# Design review: an antibody Fv against Xenopus ephrin-A1

The target is the receptor-binding domain of ephrin-A1 from Xenopus laevis, a ligand of Eph receptor tyrosine kinases.

Target sequence: ERHIVFWNSSNYRFMQEDYTVQVQLNDYLDIVCPYYEEGSVAGHTVERYTLFLVDYEEYETCKPKSKDQVRWECNKPFAPHGPEKFCEKFQKFTPFTLGTEFREGRTYYYISKPIHYHGETCMRLRVHVSGRT

Starting Fv: VH: EVQLVESGGGLVQPGGSLRLSCAASGFTFSTDAMNWVRQAPGKGLEWVGQIRSKAYSYTTHYAESVKGRFTISRDDSKNSLYLQMNSLKTEDTAVYYCARTGKGGSLFFDYWGQGTTVTVSS VL: DIVMTQTPLSLSVTPGQPASISCKSSQSLVDPEGDALLNWVLQKPGQSPQRLIYEASKRDSGVPDRFSGSGSGTDFTLKISRVEAEDVGVYYCMQGIIPYTFGQGTKLEIK

Backbone model:
Amino acid sequence: ERHIVFWNSSNYRFMQEDYTVQVQLNDYLDIVCPYYEEGSVAGHTVERYTLFLVDYEEYETCKPKSKDQVRWECNKPFAPHGPEKFCEKFQKFTPFTLGTEFREGRTYYYISKPIHYHGETCMRLRVHVSGRT
Amino acid sequence: EVQLVESGGGLVQPGGSLRLSCAASGFTFSTDAMNWVRQAPGKGLEWVGQIRSKAYSYTTHYAESVKGRFTISRDDSKNSLYLQMNSLKTEDTAVYYCARTGKGGSLFFDYWGQGTTVTVSS
Amino acid sequence: DIVMTQTPLSLSVTPGQPASISCKSSQSLVDPEGDALLNWVLQKPGQSPQRLIYEASKRDSGVPDRFSGSGSGTDFTLKISRVEAEDVGVYYCMQGIIPYTFGQGTKLEIK
């Protein structure tokens, strides 16, 4: 199954104190970056974000401990072919997997920081992974 | 049991100031967004403003009708929400409620206080 | 600001009969994940408001199943299948996009 999160301040879900997406193991999450028609907004209102996969302490404080935790960058808000989209698959580690292992029954935390002060100071998302039913 | 109790209402002249308080109990106040909503006599409900939790840097939002005149604050150590009202107008006369923003995907008020009455008249 | 328009503004109903209240928004209240940011609130005489329905159709805890909410986009409806004396009061729809706004209210009375 595929899940979608629109990563911008106009997504009202980010006004929740506990925005959480429920996924099953091996589901996909598509993160859709901010996107604008050319000339439709003032430059200072354009949102650009660095997204991090973090632990709970970093999620609570919104302070990633290392730049190596950068997961994606939303930095092409006027791309000619539509919004940037980044996909996460919530799969277990295998001998051939070089990425992050995801396990059922666990919650994973994402935060964003604005690029050069273009956007909200912090946006937070929880992803809870359950087993297939 | 969740309880929200407003206080500080009274009679005040136009141009005056008044500070309302809301005492919260029965939940973890420090992790919730809190709101003020008012109701003029014989009229409907009007949202006044919101303050978010410490995790969101206590960010505030206001209705246009009160922006620049009203300030929402909170003291998490006292489980208290405040509304500072300055430059009061007769149209600010209302019962003022505090309300908690709901959780679990809802951005709506799940618990309301009993209200405190503000009367602005000369 | 999103304008919320309720109809009717007043409703007088014989006990046991159904009631229906309409709420229309000036723009879509459906979030990107498909959930409607629309609540129904009841203010009984002399009381503070209380939530009945959230996300357009989900009943709050303790709300009898004779209350149902429906709708999507800009058009929403609250239905009471069998009105009882305890249902009197003013019903408001409200939307969850800052700045939050309410409909004008619908006063429900018993004939």

The site centres on target residues 12 to 19, where Y12 and M15 offer nonpolar surface, R13 a positive charge and E17 a negative one. Numbering is sequential along each chain and follows no antibody scheme. Binder residues are marked VH or VL, and unmarked residues belong to the target. None of these antibodies has been made or assayed, so all structures and outcomes are computed.

## VH contacts with M15 and E17, and their VL neighbours

The first mutant combines A to K at position 33, L to P at position 107 and F to L at position 109 in VH with D to E at position 35 in VL. In the starting design, which serves as the baseline, VH A33 rests against E17, and VH L107 against Y12, M15 and Q16. VH F109 has no stable target contact, while VL D35 forms a salt bridge with R13.

The mutant underperforms in silico. Its placement on the target is too uncertain to show which mutation is responsible.

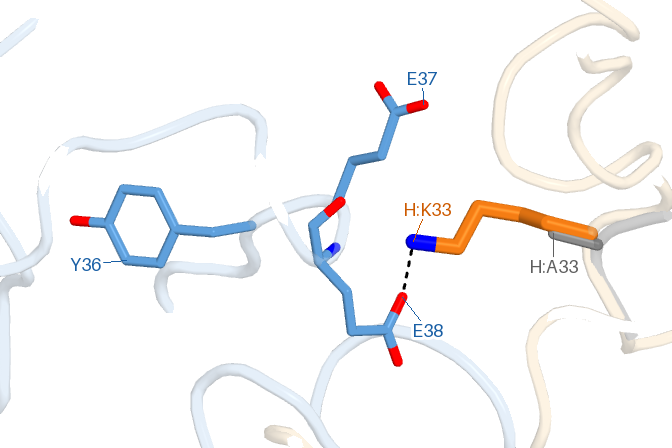
VH A to K at position 33 is shown with target Y36, E37 and E38, with the old side chain gray, the new one orange and target residues blue. Only one of the repeated predictions is pictured each time, with dashes for its possible hydrogen bonds; the description keeps to bonds found in a majority of the models.

The next mutant carries A to Q at position 55 and L to H at position 107 in VH, plus E to D at position 33 and I to Y at position 97 in VL. Besides the leucine's packing, this involves the backbone hydrogen bond from VH A55 to R124, the bonds from VL E33 to R13 and Y19, and the contact of VL I97 with Y12.

Computed binding goes down, and no reliable pose emerges to explain why.

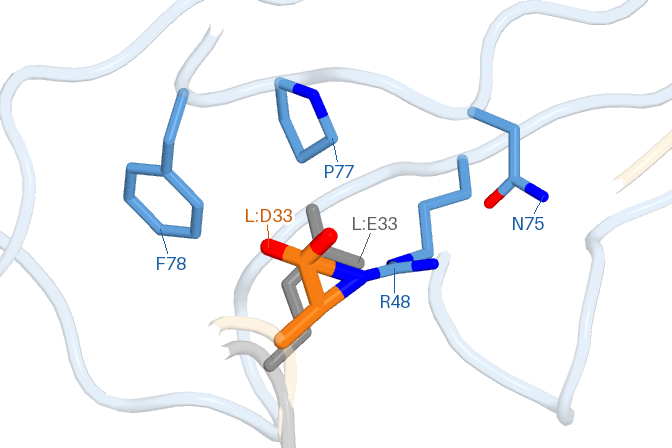
VL E to D at position 33 is shown with target R48, N75, P77 and F78.

VH A to Q at position 55 returns, now with VH Y to D at position 56 and, in VL, E to V at position 33 and I to L at position 97. The original residues meet R124, E17, R13 with Y19, and Y12, respectively.

This set is expected to reduce affinity. The new contacts are unresolved, but valine cannot form a salt bridge, and aspartate may be repelled by E17.

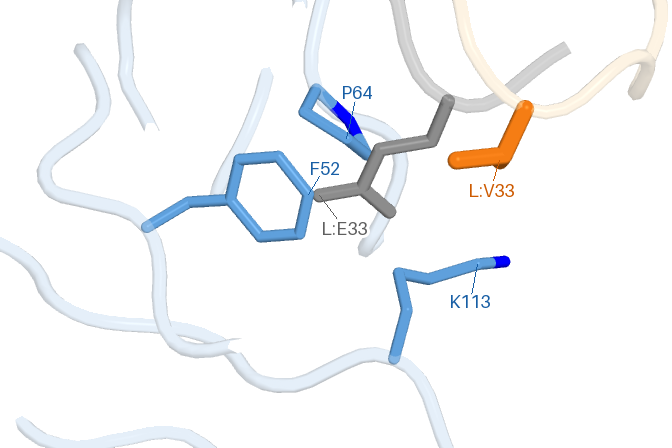
VL E to V at position 33 is shown with target F52, P64 and K113.

A single mutation, VH L to E at position 107, replaces the leucine lying against Y12, M15 and Q16. It is predicted to be damaging. Without a dependable structure, one can only infer that a carboxylate is costly to bury against this partly nonpolar patch.

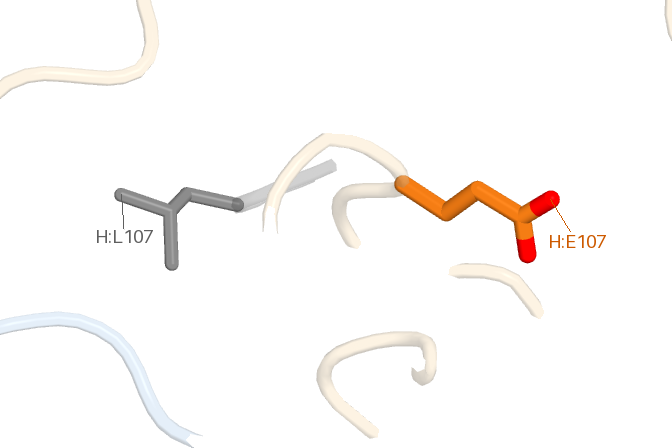
VH L to E at position 107 is shown, with no target residue near enough to draw.

VH Y to W at position 56 enlarges the aromatic ring that leans on E17. Predicted binding is reduced, and the pose is uncertain. The indole may be too bulky, or the tyrosine hydroxyl may matter.

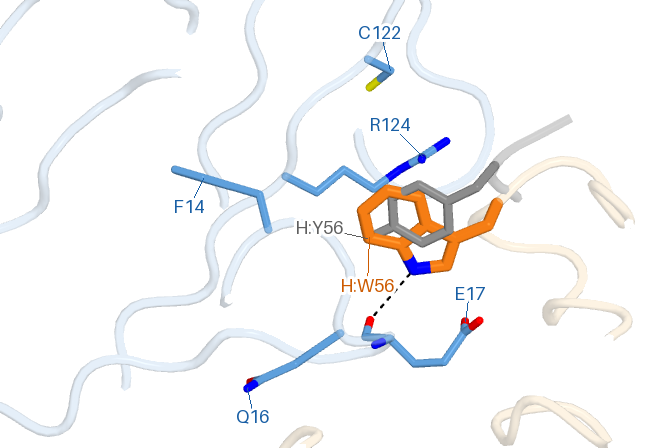
VH Y to W at position 56 is shown with target F14, Q16, E17, C122 and R124.

## The VL loops and CDR-H3 around Y12 and R13

VH L to F at position 107 is joined by three VL mutations: I to L at position 97, I to P at position 98 and Y to P at position 100. VH L107 and VL I97 both contact Y12, VL I98 grazes M15, and VL Y100 has no consistent partner.

This mutant probably underperforms in silico. No trustworthy pose is available, though two new prolines could distort CDR-L3.

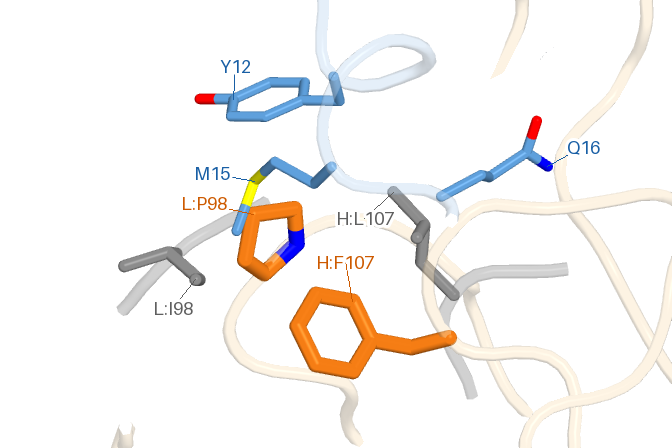
VH L to F at position 107 and VL I to P at position 98 are shown with target Y12, M15 and Q16.

Another mutant pairs VH S to H at position 53 with VL E to F at position 33, D to W at position 35 and I to Q at position 97. The serine hydrogen-bonds to E17, both acids pair with R13, and the isoleucine touches Y12.

Computed binding falls. The geometry is unsettled, but exchanging two of the acidic partners of R13 for large aromatics is a plausible cost.

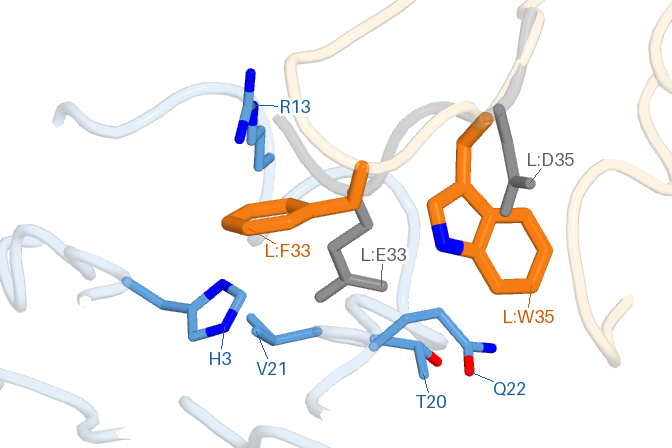
VL E to F at position 33 and D to W at position 35 are shown with target H3, R13, T20, V21 and Q22.

Next, VH G to H at position 104 accompanies VL D to E at position 31, E to Q at position 33 and L to I at position 37. The glycine brushes D18, the two acids bridge to R13, and the leucine sits against Y12.

The combination is predicted to be damaging and yields no credible pose. Even conservative changes in length, charge and branching may add up to a poor fit around Y12 and R13.

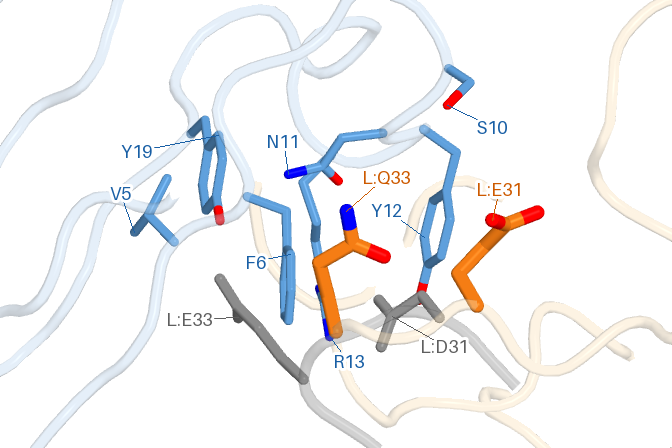
VL E to Q at position 33 and D to E at position 31 are shown with target V5, F6, S10, N11, Y12, R13 and Y19.

In VH, D to Y at position 32, G to S at position 102 and G to P at position 104 come together with VL I to L at position 97. VH D32 and VH G104 only skim E17 and D18, respectively. VH G102 has no lasting contact, and VL I97 meets Y12.

Predicted binding is reduced. The contacts cannot be read with confidence, although losing two glycines could restrict CDR-H3.

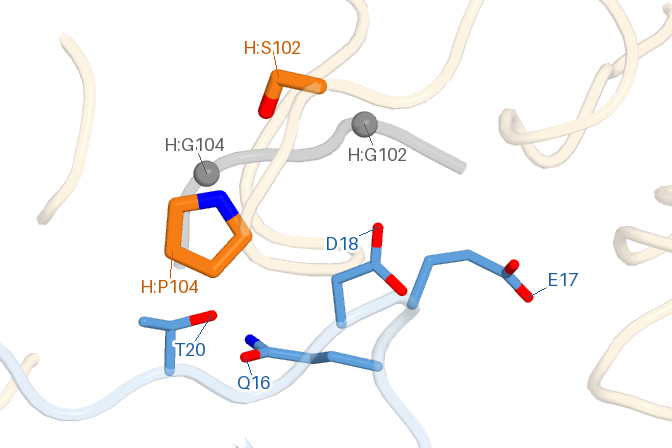
VH G to P at position 104 and G to S at position 102 are shown with target Q16, E17, D18 and T20.

VH L to E at position 107 is then combined with VL G to T at position 96. The leucine covers Y12, M15 and Q16, whereas the glycine makes no regular contact. The pair underperforms in silico, with an uncertain pose, so the threonine does not rescue the glutamate. The starting design remains the baseline.

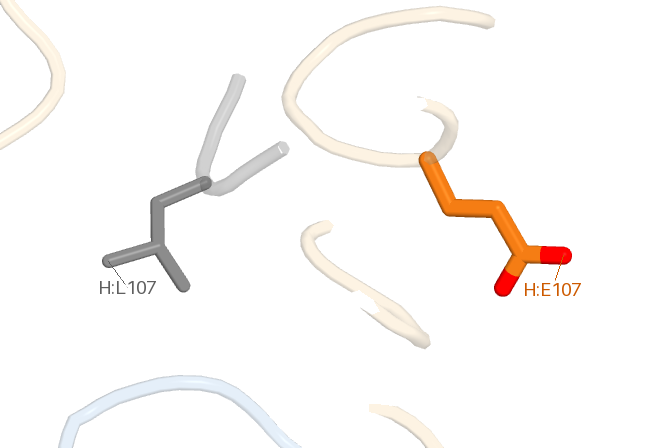
VH L to E at position 107 is shown, with no target residue within drawing distance.

## CDR-H2 and CDR-H3 beside E17 and D18

VH S to R at position 53 alone replaces the serine that hydrogen-bonds to E17 through both backbone and side chain. The mutation is expected to enhance affinity, and this mutant becomes the baseline.

The arginine keeps the backbone bond and forms salt bridges with E17, D18 and E60. The pose shifts, bringing VH A55 against E60 and giving VH A33 a backbone hydrogen bond to E17. VH R52 trades its E17 salt bridge for packing, while VH L107 loses its packing with M15 and VL E33 its packing with R13. A long, positive side chain reaching into an acidic cluster probably outweighs those losses.

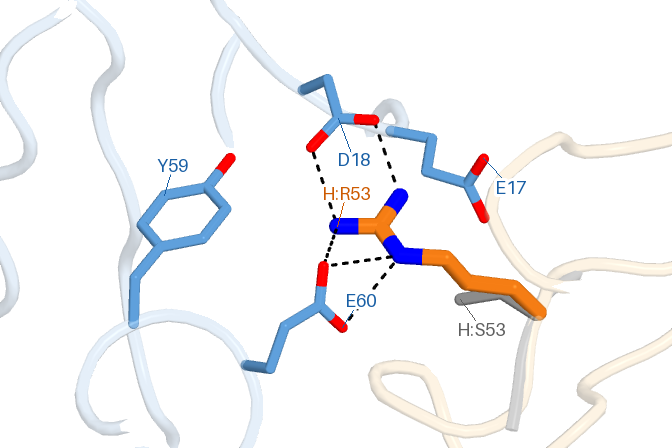
VH S to R at position 53 is shown with target E17, D18, Y59 and E60.

On this baseline, VH receives G to T at position 105 and S to P at position 106. The glycine backbone hydrogen-bonds to R13, and the serine has no stable partner. Computed binding goes up, and both mutations are carried forward.

Neither new residue holds a contact with the target. However, VL E55 gains a salt bridge with R13, while VH R53 loses its packing against E17. The benefit may come from reshaping or stiffening CDR-H3, and it cannot be assigned to either mutation alone.

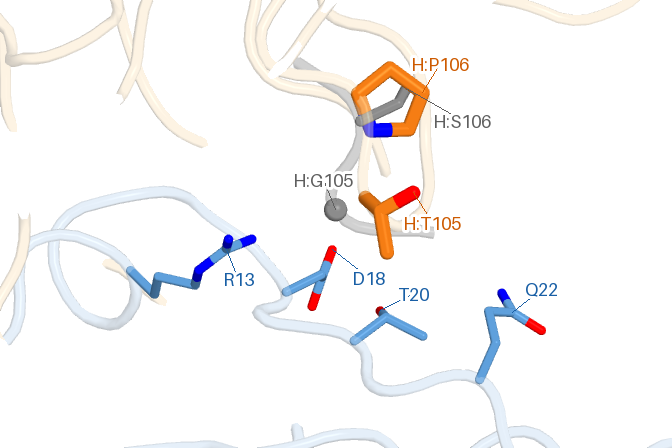
VH G to T at position 105 and S to P at position 106 are shown with target R13, D18, T20 and Q22.

VH G to E at position 104 alters a glycine that now lightly touches T20 and R126. Predicted binding is reduced, so the baseline stands.

The glutamate finds no steady partner. VH R52 and VH R53 gain contacts along M15 to E17, but VL D35 and VL E55 lose their salt bridges with R13. An added negative charge near the acidic patch may nudge the Fv into a less favorable position.

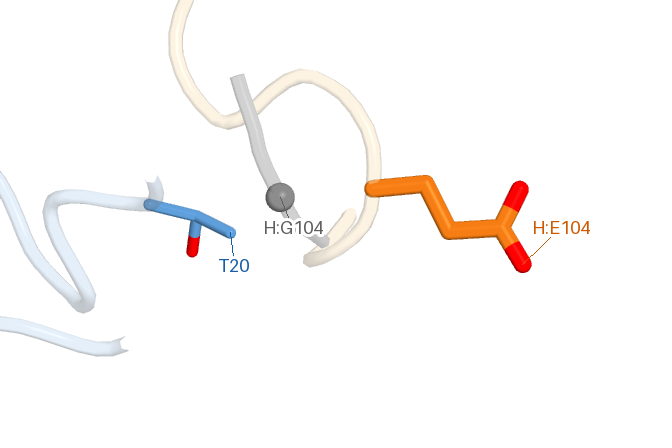
VH G to E at position 104 is shown with target T20.

## The surface from F6 to Q16 and its borders

The following mutant has T to S at position 31 and G to Q at position 104 in VH, with I to Y at position 97 and P to K at position 99 in VL. VH T31 has glancing contact with target E17 and Y56, as VH G104 does with T20 and R126. VL I97 lies against Y12, and VL P99 has no persistent contact.

The set is predicted to be advantageous, and all four mutations enter the baseline. VL Y97 stays against Y12 and adds a backbone hydrogen bond to Q16, while the other new residues make no stable contact. VL I98 settles onto M15, and VH A33 loses its packing with E17. A better-seated CDR-L3 is a reasonable explanation, but the tyrosine is never tested alone and also appears in an earlier mutant that underperforms.

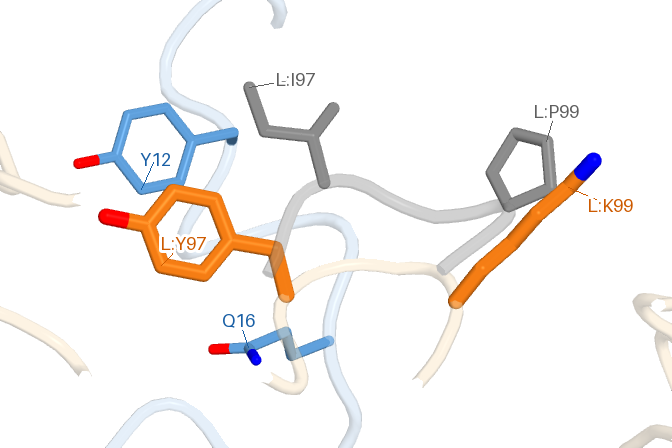
VL I to Y at position 97 and P to K at position 99 are shown with target Y12 and Q16.

VH Y to N at position 56 is paired with VL D to Y at position 31. In the baseline, VH Y56 lies against E17 and R124 and hydrogen-bonds to the D18 backbone. VL D31 engages Y12 through packing and a backbone hydrogen bond, and bridges to R13.

Computed binding drops sharply, and neither mutation is kept. No convincing pose remains, perhaps because aromatic packing and a charge pair are removed from separate parts of the interface at once.

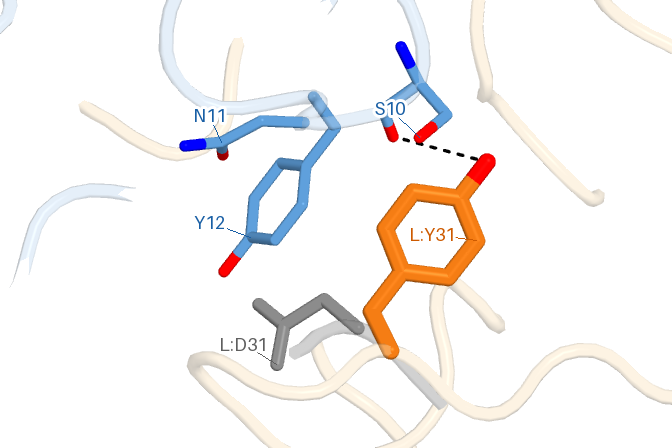
VL D to Y at position 31 is shown with target S10, N11 and Y12.

VH K to Y at position 103 comes with VL D to G at position 31, Y to L at position 97 and I to G at position 98. The lysine pairs with D18 and the aspartate with R13. VL Y97 contacts Y12 and Q16, and VL I98 contacts M15.

Predicted binding is greatly reduced, and the baseline is retained. Both salt bridges disappear, with VH Y103 only brushing E17, D18, T20 and R126. VL G31 keeps just its backbone bond to Y12, VL L97 keeps only Y12 packing, and VL G98 loses M15. New packing of VH A33 against E17 and VH F108 against Q16 apparently cannot compensate.

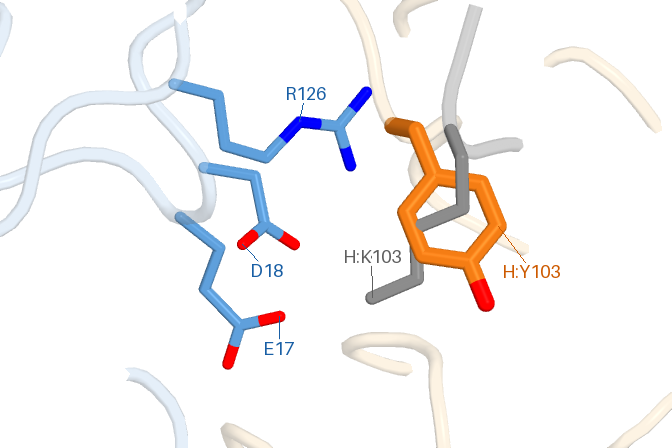
VH K to Y at position 103 is shown with target E17, D18 and R126.

VL P to H at position 32 replaces a proline resting on F6 and Y12. Predicted binding is essentially unchanged, and the baseline keeps its proline. The histidine makes no steady contact, which suggests that this packing contributes little.

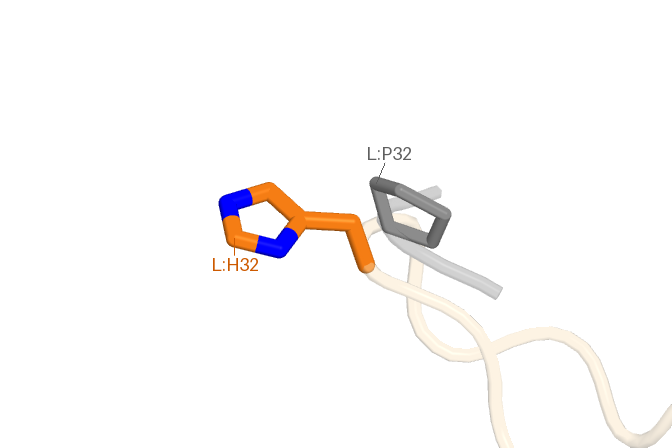
VL P to H at position 32 is shown, with no target residue close enough to draw.

## The whole interface

The best design carries VH S31, R53, Q104, T105 and P106, together with VL Y97 and K99. It far outperforms the starting Fv in silico, and its interface is modelled with moderate confidence.

Best design: VH: EVQLVESGGGLVQPGGSLRLSCAASGFTFSSDAMNWVRQAPGKGLEWVGQIRRKAYSYTTHYAESVKGRFTISRDDSKNSLYLQMNSLKTEDTAVYYCARTGKQTPLFFDYWGQGTTVTVSS VL: DIVMTQTPLSLSVTPGQPASISCKSSQSLVDPEGDALLNWVLQKPGQSPQRLIYEASKRDSGVPDRFSGSGSGTDFTLKISRVEAEDVGVYYCMQGYIKYTFGQGTKLEIK

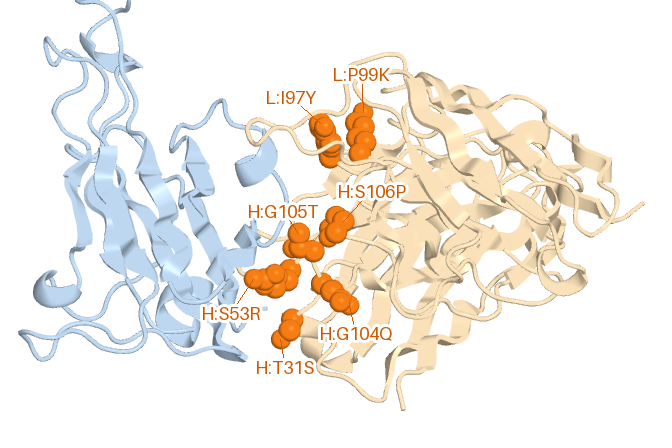
The whole final complex is shown with the target pale blue, the binder pale orange and side chains that differ from the start as orange spheres.

The predictions favor positive side chains facing E17, D18 and E60. Arginine at VH position 53 has the clearest support, and VH K103 adds a salt bridge to D18. Nearby, VH R52 bonds to the M15 backbone, and VH position 56 does better with tyrosine than with tryptophan.

R13 calls for the opposite charge, supplied by VL D31 and E33. Y12 and M15 suit aromatic or aliphatic partners, here VL L37, Y97 and I98. These VL preferences, like the threonine and proline at VH positions 105 and 106, rest on combined mutations and are less certain. VL position 32 appears to have room for variation.

The predictions argue against glutamate at VH positions 104 and 107, and against sets of mutations that strip the acids from around R13 or remove the side chains covering M15 and E17.